# Varying an antibody against human group IID secretory phospholipase A2

This antibody Fv covers a surface of human group IID secretory phospholipase A2 where a hydrophobic patch adjoins a stretch of basic and aromatic residues. Every structure and binding effect described here is computed, not measured.

Target: GILNLNKMVKQVTGKMPILSYWPYGCHCGLGGRGQPKDATDWCCQTHDCCYDHLKTQGCSIYKDYYRYNFSQGNIHCSDKGSWCEQQLCACDKEVAFCLKRNLDTYQKRLRFYWRPHCRGQTPGC

Starting design: VH: QVQLQQSGPRLVRPSQTLSLTCAISGDSVSSSYPEWSWIRQSPSRGLEWLGRTIYFLGFFNDYAVSVKSRITVNPDTSRNQFTLQLNSVTPEDTALYYCARPASNERDERRLYWGQGTLVTVSS VL: QSALTQPASVSGSPGQSITISCTGTSSDIGSDDVVSWYQQHPDKAPKVLLYDVSERASGVSSRFSGSKSGNTASLTISGLQAEDQADYHCSSEDDDVRLVFGGGTKLTVL

In silico complex, binder last:
């Protein structure tokens, strides 16, 4: 669920996601449209696609709670949950590390980007 | 246009709780991603950010370290407002208190939308 | 104690240029180009002059300019006028995207 994602992103990136990422660009947060603004925004577009796939497989992305361990900079998703929980953990792990890889190009100016100005072709999944 | 209207008492006794309210028009306290903040100003400390509430799939609150043990910011969706509670006040809490919407995008020139300000005196 | 350091006061004569400094750390001013400057006249809320280091807000005179080097931002007012007498505040964001402010600078026009 959202609490899993928030905790994991904070552990991996050192940034609080609700403050630094969820209002970011065109694709971070809930859904998105238009061309992603930068590499960080692309991480979020890919994560949106990951979630959309799980929805089509019948997963409840808001209710599924997964377990994982964070040690020595790595995320280890539990293999004891349902398939949906394991896949949700995998989606969240990927975005957390994608965001970390792109910290050097993170732009504070893209926080609270006005979503009606997101333009261009929305990338497919 | 976002407008912020403040209310609350102007005199508070030491050790009591300072309580102020900020009513919002032109936007919603539960709009996705806006921050709703309390800032105060005194001659000795200048402008000081105190804390915020942020809506994203629920409310998240965040407070300045200097007041974290004493402060609560409470959103109220039914009245479209947010409140400041600062417990155990001392004369050092005497200040001009503003509510603000500080997280503007570049279209708004990163402008803070300020309430009118409330001068609160903490004194016996 | 303010998170950013400004001089408590500066003064200048009409027509002169003055500069107000705002010094922070590598985690706020030094980390990004999110720096704003506000002008505040007595009994009024602060009004944005500059944002994103050097961008002037609508209606602000070109006499106001801004720059940043390392952990220090600067506001320069050229052609100083009596109406410029006010308090000036700088702000930035820390690593948790919290607003941080300077202590304020009282500008006196002599």
């Amino acid at each position: 669920g959202i609490l899993n994602l928030n905790k994991m992103v904070k552990q991996v990136t050192g940034k609080m996601p609700i403050l630094s990422y969820w209002p970011y660009g065109c694709h971070c947060g809930l859904g998105g449209r238009g061309q992603p603004k930068d590499a960080t925004d692309w991480c979020c577009q890919t994560h949106d696609c990951c979630y959309d796939h799980l929805k089509t497989q019948g997963c409840s992305i808001y209710k599924d709670y997964y377990r994982y361990n964070f040690s020595q900079g790595n995320i280890h998703c539990s293999d004891k949950g349902s398939w949906c929980e394991q896949q949700l953990c995998a989606c969240d792990k990927e975005v957390a590390f994608c965001l970390k890889r792109n910290l050097d190009t993170y732009q504070k100016r893209l926080r609270f980007y006005w979503r009606p100005h997101c333009r261009g072709q929305t990338p497919g999944c | 246009q976002v407008q912020l209207q403040q209310s609350g008492p102007r005199l508070v006794r030491p050790s009591q709780t300072l309580s102020l309210t900020c009513a919002i028009s032109g936007d919603s306290v539960s709009s996705s991603y806006p921050e709703w903040s309390w800032i105060r100003q005194s001659p000795s400390r200048g402008l000081e950010w105190l804390g915020r509430t942020i809506y994203f799939l629920g409310f998240f609150n965040d407070y300045a370290v200097s007041v974290k043990s004493r402060i609560t910011v409470n959103p109220d969706t039914s009245r479209n407002q947010f409140t400041l509670q600062l417990n155990s006040v001392t004369p050092e809490d005497t200040a001009l208190y503003y509510c603000a919407r500080p997280a503007s995008n570049e279209r708004d020139e990163r402008r803070l939308y300020w309430g009118q300000g409330t001068l609160v005196t903490v004194s016996s | 104690q303010s998170a950013l350091t400004q001089p408590a006061s500066v003064s200048g004569s009409p027509g002169q240029s003055i500069t107000i400094s705002c010094t922070g750390t590598s985690s706020d001013i030094g980390s990004d180009d999110v720096v704003s400057w506000y002008q505040q006249h007595p009994d009024k809320a602060p009004k944005v002059l500059l944002y994103d280091v050097s961008e002037r807000a609508s209606g602000v005179s070109s006499r106001f300019s801004g720059s940043k080097s390392g952990n220090t931002a600067s506001l320069t007012i050229s052609g100083l006028q009596a109406e410029d007498q006010a308090d000036y505040h700088c702000s930035s964001e820390d690593d948790d995207v919290r607003l941080v402010f300077g202590g304020g600078t009282k500008l006196t026009v002599l």

H: and L: mark the antibody's heavy and light chains, and unprefixed residues belong to the target. Numbering is sequential along each chain. Each round alters the template, the best design so far.

## 1. L:V97D

Problem. What does L:V97D do in CDR-L3?

Solution. The ranking hardly moves, and valine stays. Valine touches Ser20 and Arg111, while aspartate hydrogen-bonds to Ser20 and forms salt bridges with Lys108 and Arg111. Lost heavy-chain contacts with Leu19, Pro23 and Phe112 may offset these gains.

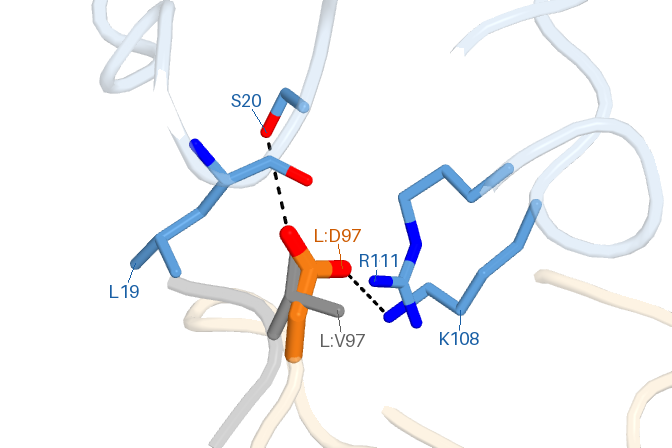
L:V97D, with the old side chain gray, the new one orange, and target Leu19, Ser20, Lys108 and Arg111 blue. These views use one predicted model apiece and draw its polar contacts as dashes; the text goes by what most predictions agree on, which may be fewer bonds.

## 2. H:D108G

Problem. How does H:D108G fare in CDR-H3?

Solution. It ranks higher and becomes the template. Aspartate has no lasting target contact, and glycine only grazes His117. Nearby H:Glu106, however, gains contact with Trp114 and a backbone hydrogen bond to His117, although some Leu19 and Phe112 contacts disappear. Glycine's flexibility may let the loop settle differently.

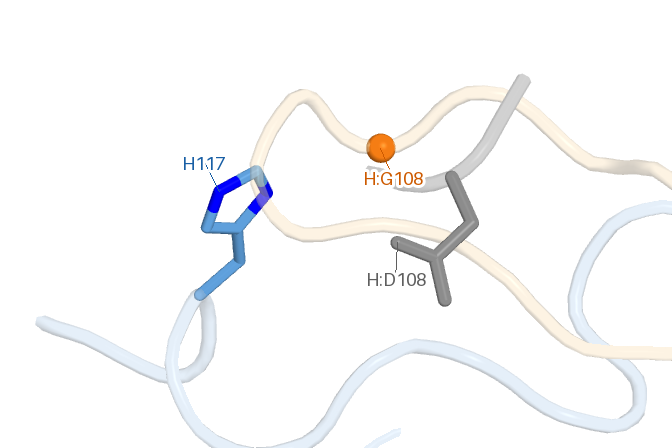
H:D108G near His117, with the old binder laid onto the new pose.

## 3. H:Y33R

Problem. H:Y33R puts a positive charge in CDR-H1. What follows?

Solution. The change is predicted to stabilize the complex and is kept. Tyrosine touches Trp22, Pro23, Gly29 and Arg115 and hydrogen-bonds to the Leu30 backbone. Arginine still touches Pro23 and Arg115 but bonds to the backbones of Pro23 and Tyr113, which plausibly outweighs repulsion from Arg115.

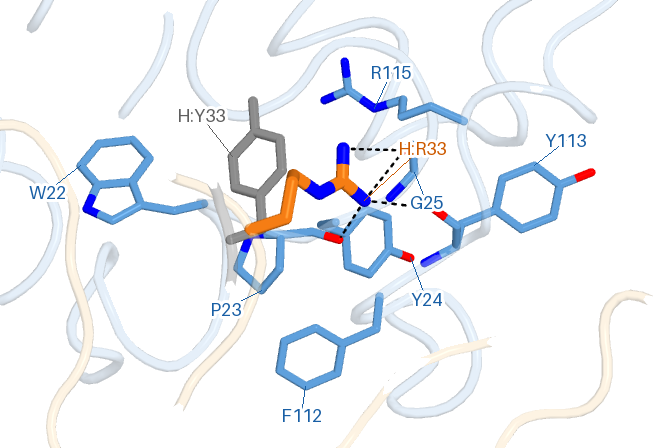
H:Y33R among Trp22, Pro23, Tyr113 and Arg115.

## 4. H:P34H

Problem. Does H:P34H, next door, matter?

Solution. The variant ranks about level, so proline remains. Either residue merely brushes Phe112, suggesting that this side chain contributes little to the interface.

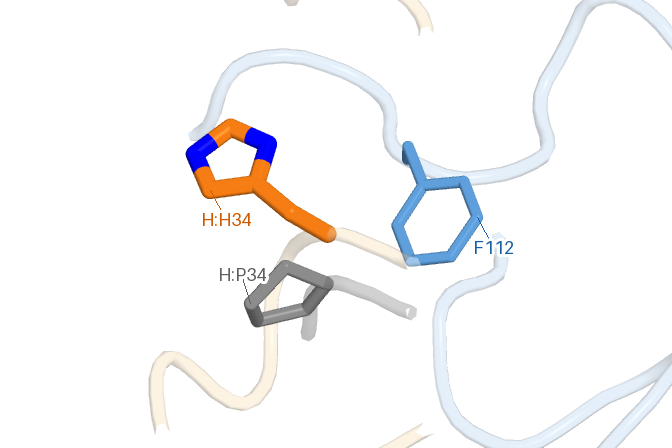
H:P34H beside Phe112.

## 5. H:A103G

Problem. What comes of removing a CDR-H3 methyl group with H:A103G?

Solution. Predicted binding is essentially unchanged, and the template stands. Alanine's faint touch on Phe112 disappears. Elsewhere H:Arg33 reaches that ring and L:Glu93 loses its Arg111 salt bridge, so gains and losses may cancel.

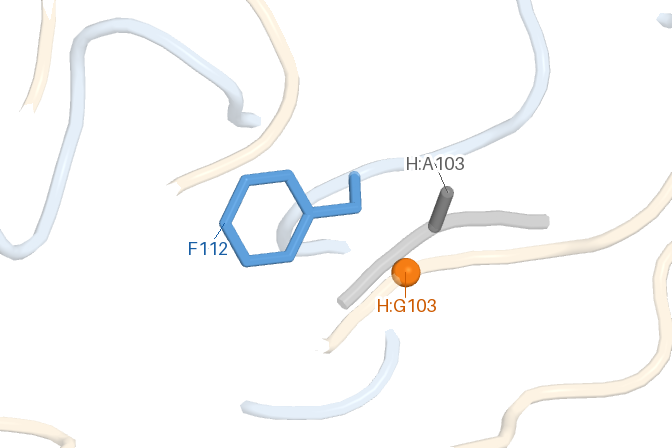
H:A103G beside Phe112.

## 6. H:E106Y

Problem. How does CDR-H3 respond to H:E106Y?

Solution. By the model, the variant is less likely to bind, and it is dropped. Both side chains lie against Trp114. The bulky ring may disturb the surrounding fit: Phe112 gains contacts, but H:Phe56 and H:Leu57 lose Ile2.

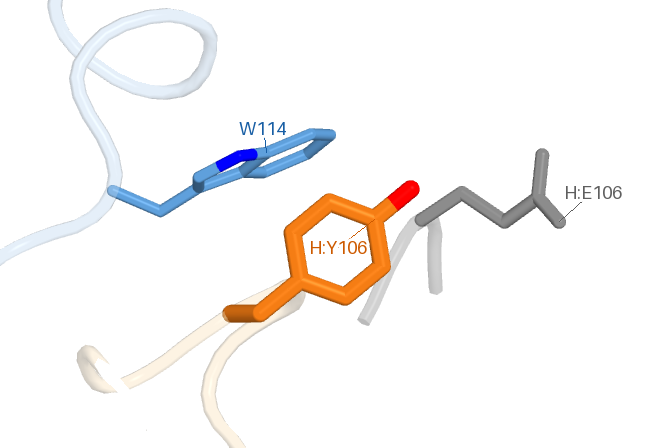
H:E106Y beside Trp114, with the old binder laid onto the new pose.

## 7. H:S104Y

Problem. What about H:S104Y in the same loop?

Solution. It ranks about the same, and serine stays. Serine hydrogen-bonds to the Phe112 backbone and touches Trp114, whereas tyrosine bonds to Arg111 and rests on Phe112. The pose shifts and H:Arg33 swaps backbone partners, apparently an even trade.

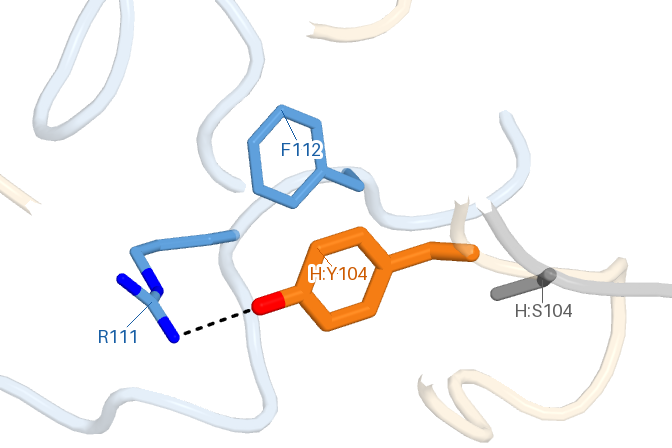
H:S104Y near Arg111 and Phe112, with the old binder laid onto the new pose.

## 8. H:P102L

Problem. What is the effect of H:P102L, early in CDR-H3?

Solution. The design ranks far higher and becomes the template. Both residues contact Phe112, but now H:Ile54 joins in and H:Arg52 meets Leu19. Leucine, larger and less constrained than proline, probably makes a better hydrophobic seat for the ring.

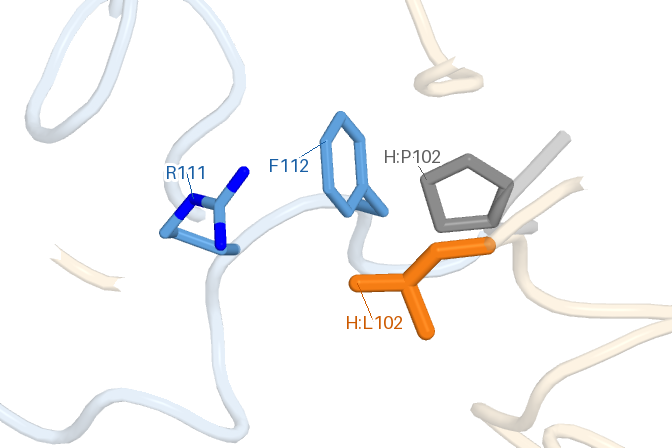
H:P102L near Arg111 and Phe112.

## 9. H:A103F

Problem. How does H:A103F fare beside the new leucine?

Solution. It is predicted to destabilize the complex greatly and is discarded. Alanine skims Phe112, and phenylalanine only skims Trp114. Meanwhile H:Arg33 trades its backbone bonds with Pro23 and Tyr113 for Phe112. The added bulk seems to rearrange the interface while burying little itself.

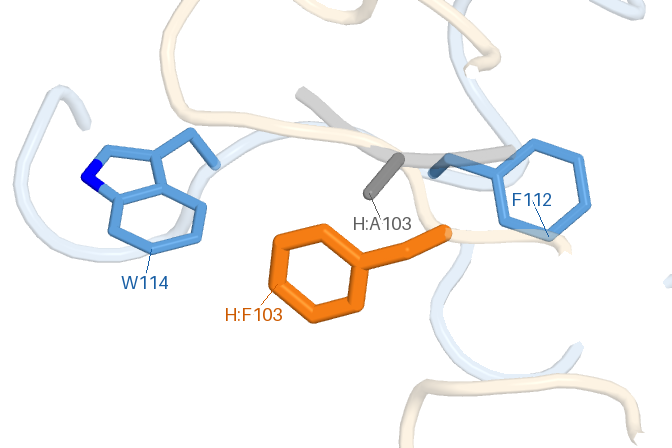
H:A103F near Phe112 and Trp114.

## 10. H:N105V

Problem. H:N105V makes a polar CDR-H3 residue hydrophobic. What happens?

Solution. The variant ranks far lower, so asparagine remains. Asparagine only grazes Trp114, and the valine variant cannot be placed reliably on the target, so contacts offer no explanation. Branched valine may disfavor the loop's shape.

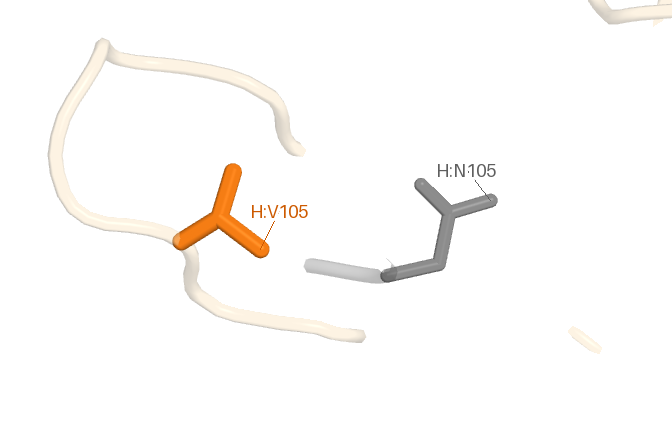
H:N105V, with the old binder laid onto the new pose and no target residue close enough to draw.

## 11. H:A103G

Problem. What does H:A103G do now that the template carries H:Leu102?

Solution. It ranks slightly higher and is kept. Both residues brush Phe112, while the backbone hydrogen bond of H:Glu106 moves from His117 to Trp114. The contrast with round 5 suggests that glycine's small benefit depends on its neighbor.

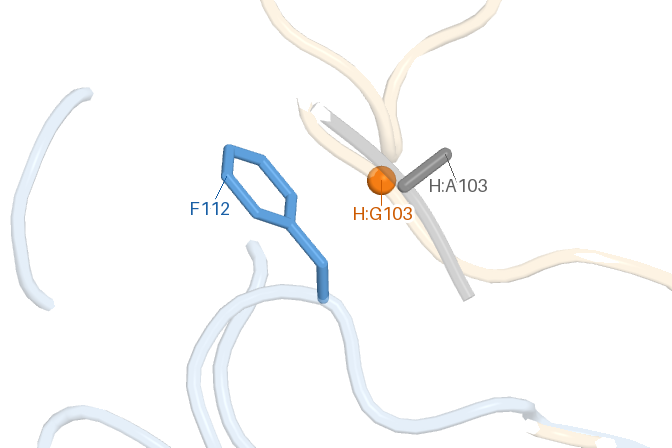
H:A103G near Phe112.

## 12. H:F56V

Problem. What results from H:F56V in CDR-H2?

Solution. Binding becomes less likely, by the model, and phenylalanine stays. Its ring spans Ile18, Trp22, Gly29 and Leu30. Valine reaches only Ile18 and Trp22, probably leaving part of this hydrophobic patch uncovered.

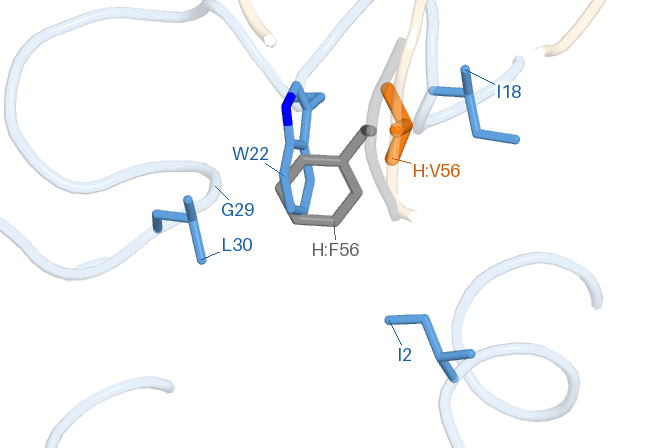
H:F56V among Ile2, Ile18, Trp22, Gly29 and Leu30.

## 13. H:E106T

Problem. Back in CDR-H3, how does H:E106T compare?

Solution. It roughly ties with the template and is not adopted. Threonine keeps glutamate's packing and backbone hydrogen bond with Trp114, suggesting that negative charge is dispensable here.

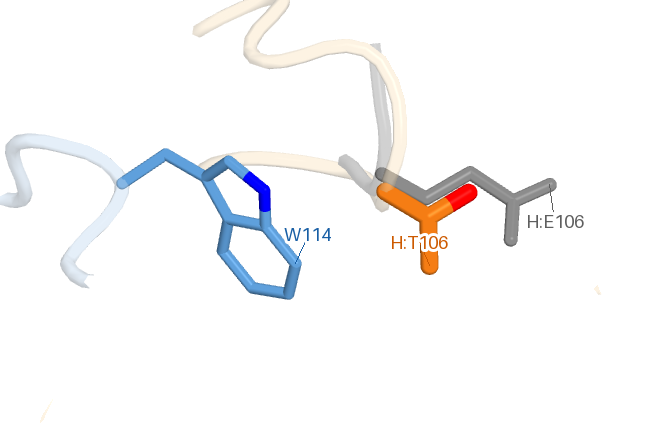
H:E106T beside Trp114.

## 14. L:D32F

Problem. What does L:D32F do in CDR-L1?

Solution. Predicted stability hardly changes, and aspartate stays. Aspartate touches Gln107 and Lys108 and hydrogen-bonds to the lysine's backbone. Phenylalanine keeps only the packing against Lys108, where its broad face may compensate.

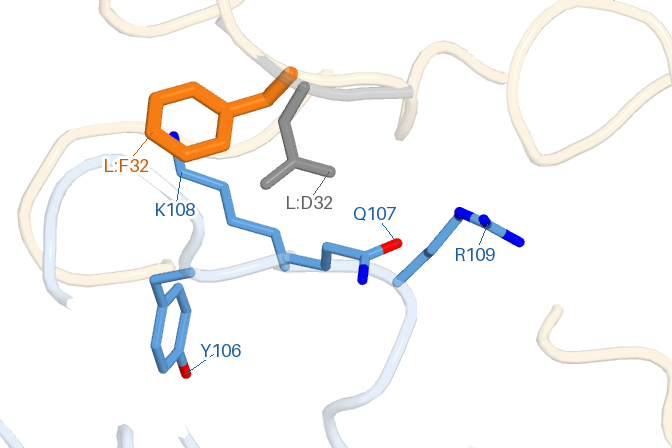
L:D32F near Gln107, Lys108 and Arg109.

## 15. L:D32K

Problem. And L:D32K at the same position?

Solution. It ranks far lower and is rejected. Lysine still touches Lys108 but loses the backbone bond and brings like charges together. Since phenylalanine loses that bond without penalty, repulsion is the likelier cause.

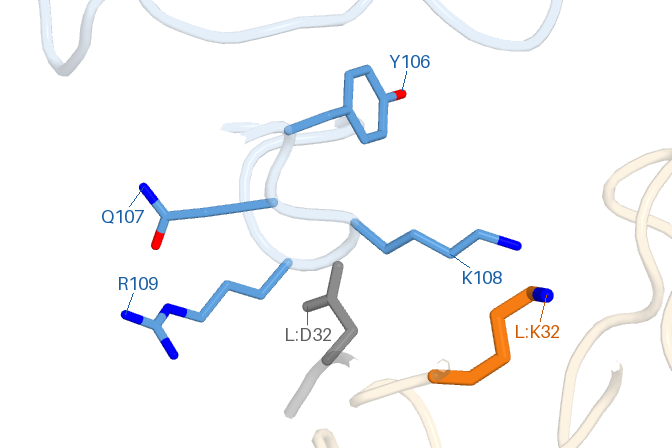
L:D32K near Gln107, Lys108 and Arg109.

## What this target wants from a binder

The best design comes from round 11, combines H:Y33R, H:P102L, H:A103G and H:D108G, and ranks far higher than the start.

Final design: VH: QVQLQQSGPRLVRPSQTLSLTCAISGDSVSSSRPEWSWIRQSPSRGLEWLGRTIYFLGFFNDYAVSVKSRITVNPDTSRNQFTLQLNSVTPEDTALYYCARLGSNERGERRLYWGQGTLVTVSS VL: QSALTQPASVSGSPGQSITISCTGTSSDIGSDDVVSWYQQHPDKAPKVLLYDVSERASGVSSRFSGSKSGNTASLTISGLQAEDQADYHCSSEDDDVRLVFGGGTKLTVL

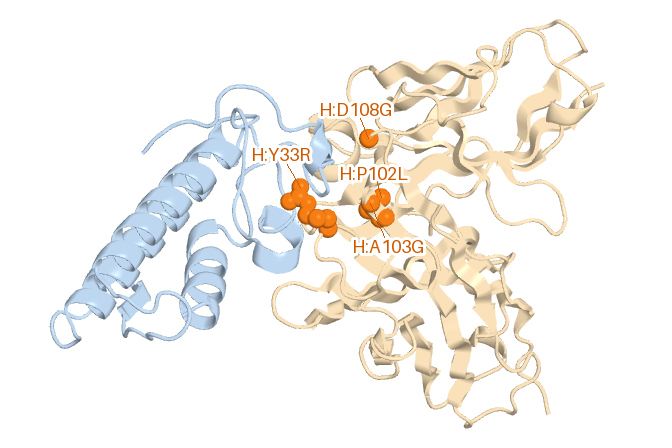
The final complex, with the target pale blue, the binder pale orange and side chains that differ from the start as orange spheres.

The predictions favor substantial hydrophobic side chains at H:102, where leucine meets Phe112, and H:56, where phenylalanine covers the patch around Ile18 and Trp22. At H:33 they prefer arginine, which donates hydrogen bonds to the target backbone. H:Glu35 and L:Glu93 form modelled salt bridges with Arg111, though no round tests them.

In CDR-H3, the model favors glycine at H:108 and, slightly, at H:103 beside leucine, while H:106 accepts glutamate or threonine. Facing Lys108, L:32 accepts aspartate or phenylalanine. The predictions argue against a positive charge there, aromatic bulk at H:103 or H:106, and valine at H:56 or H:105.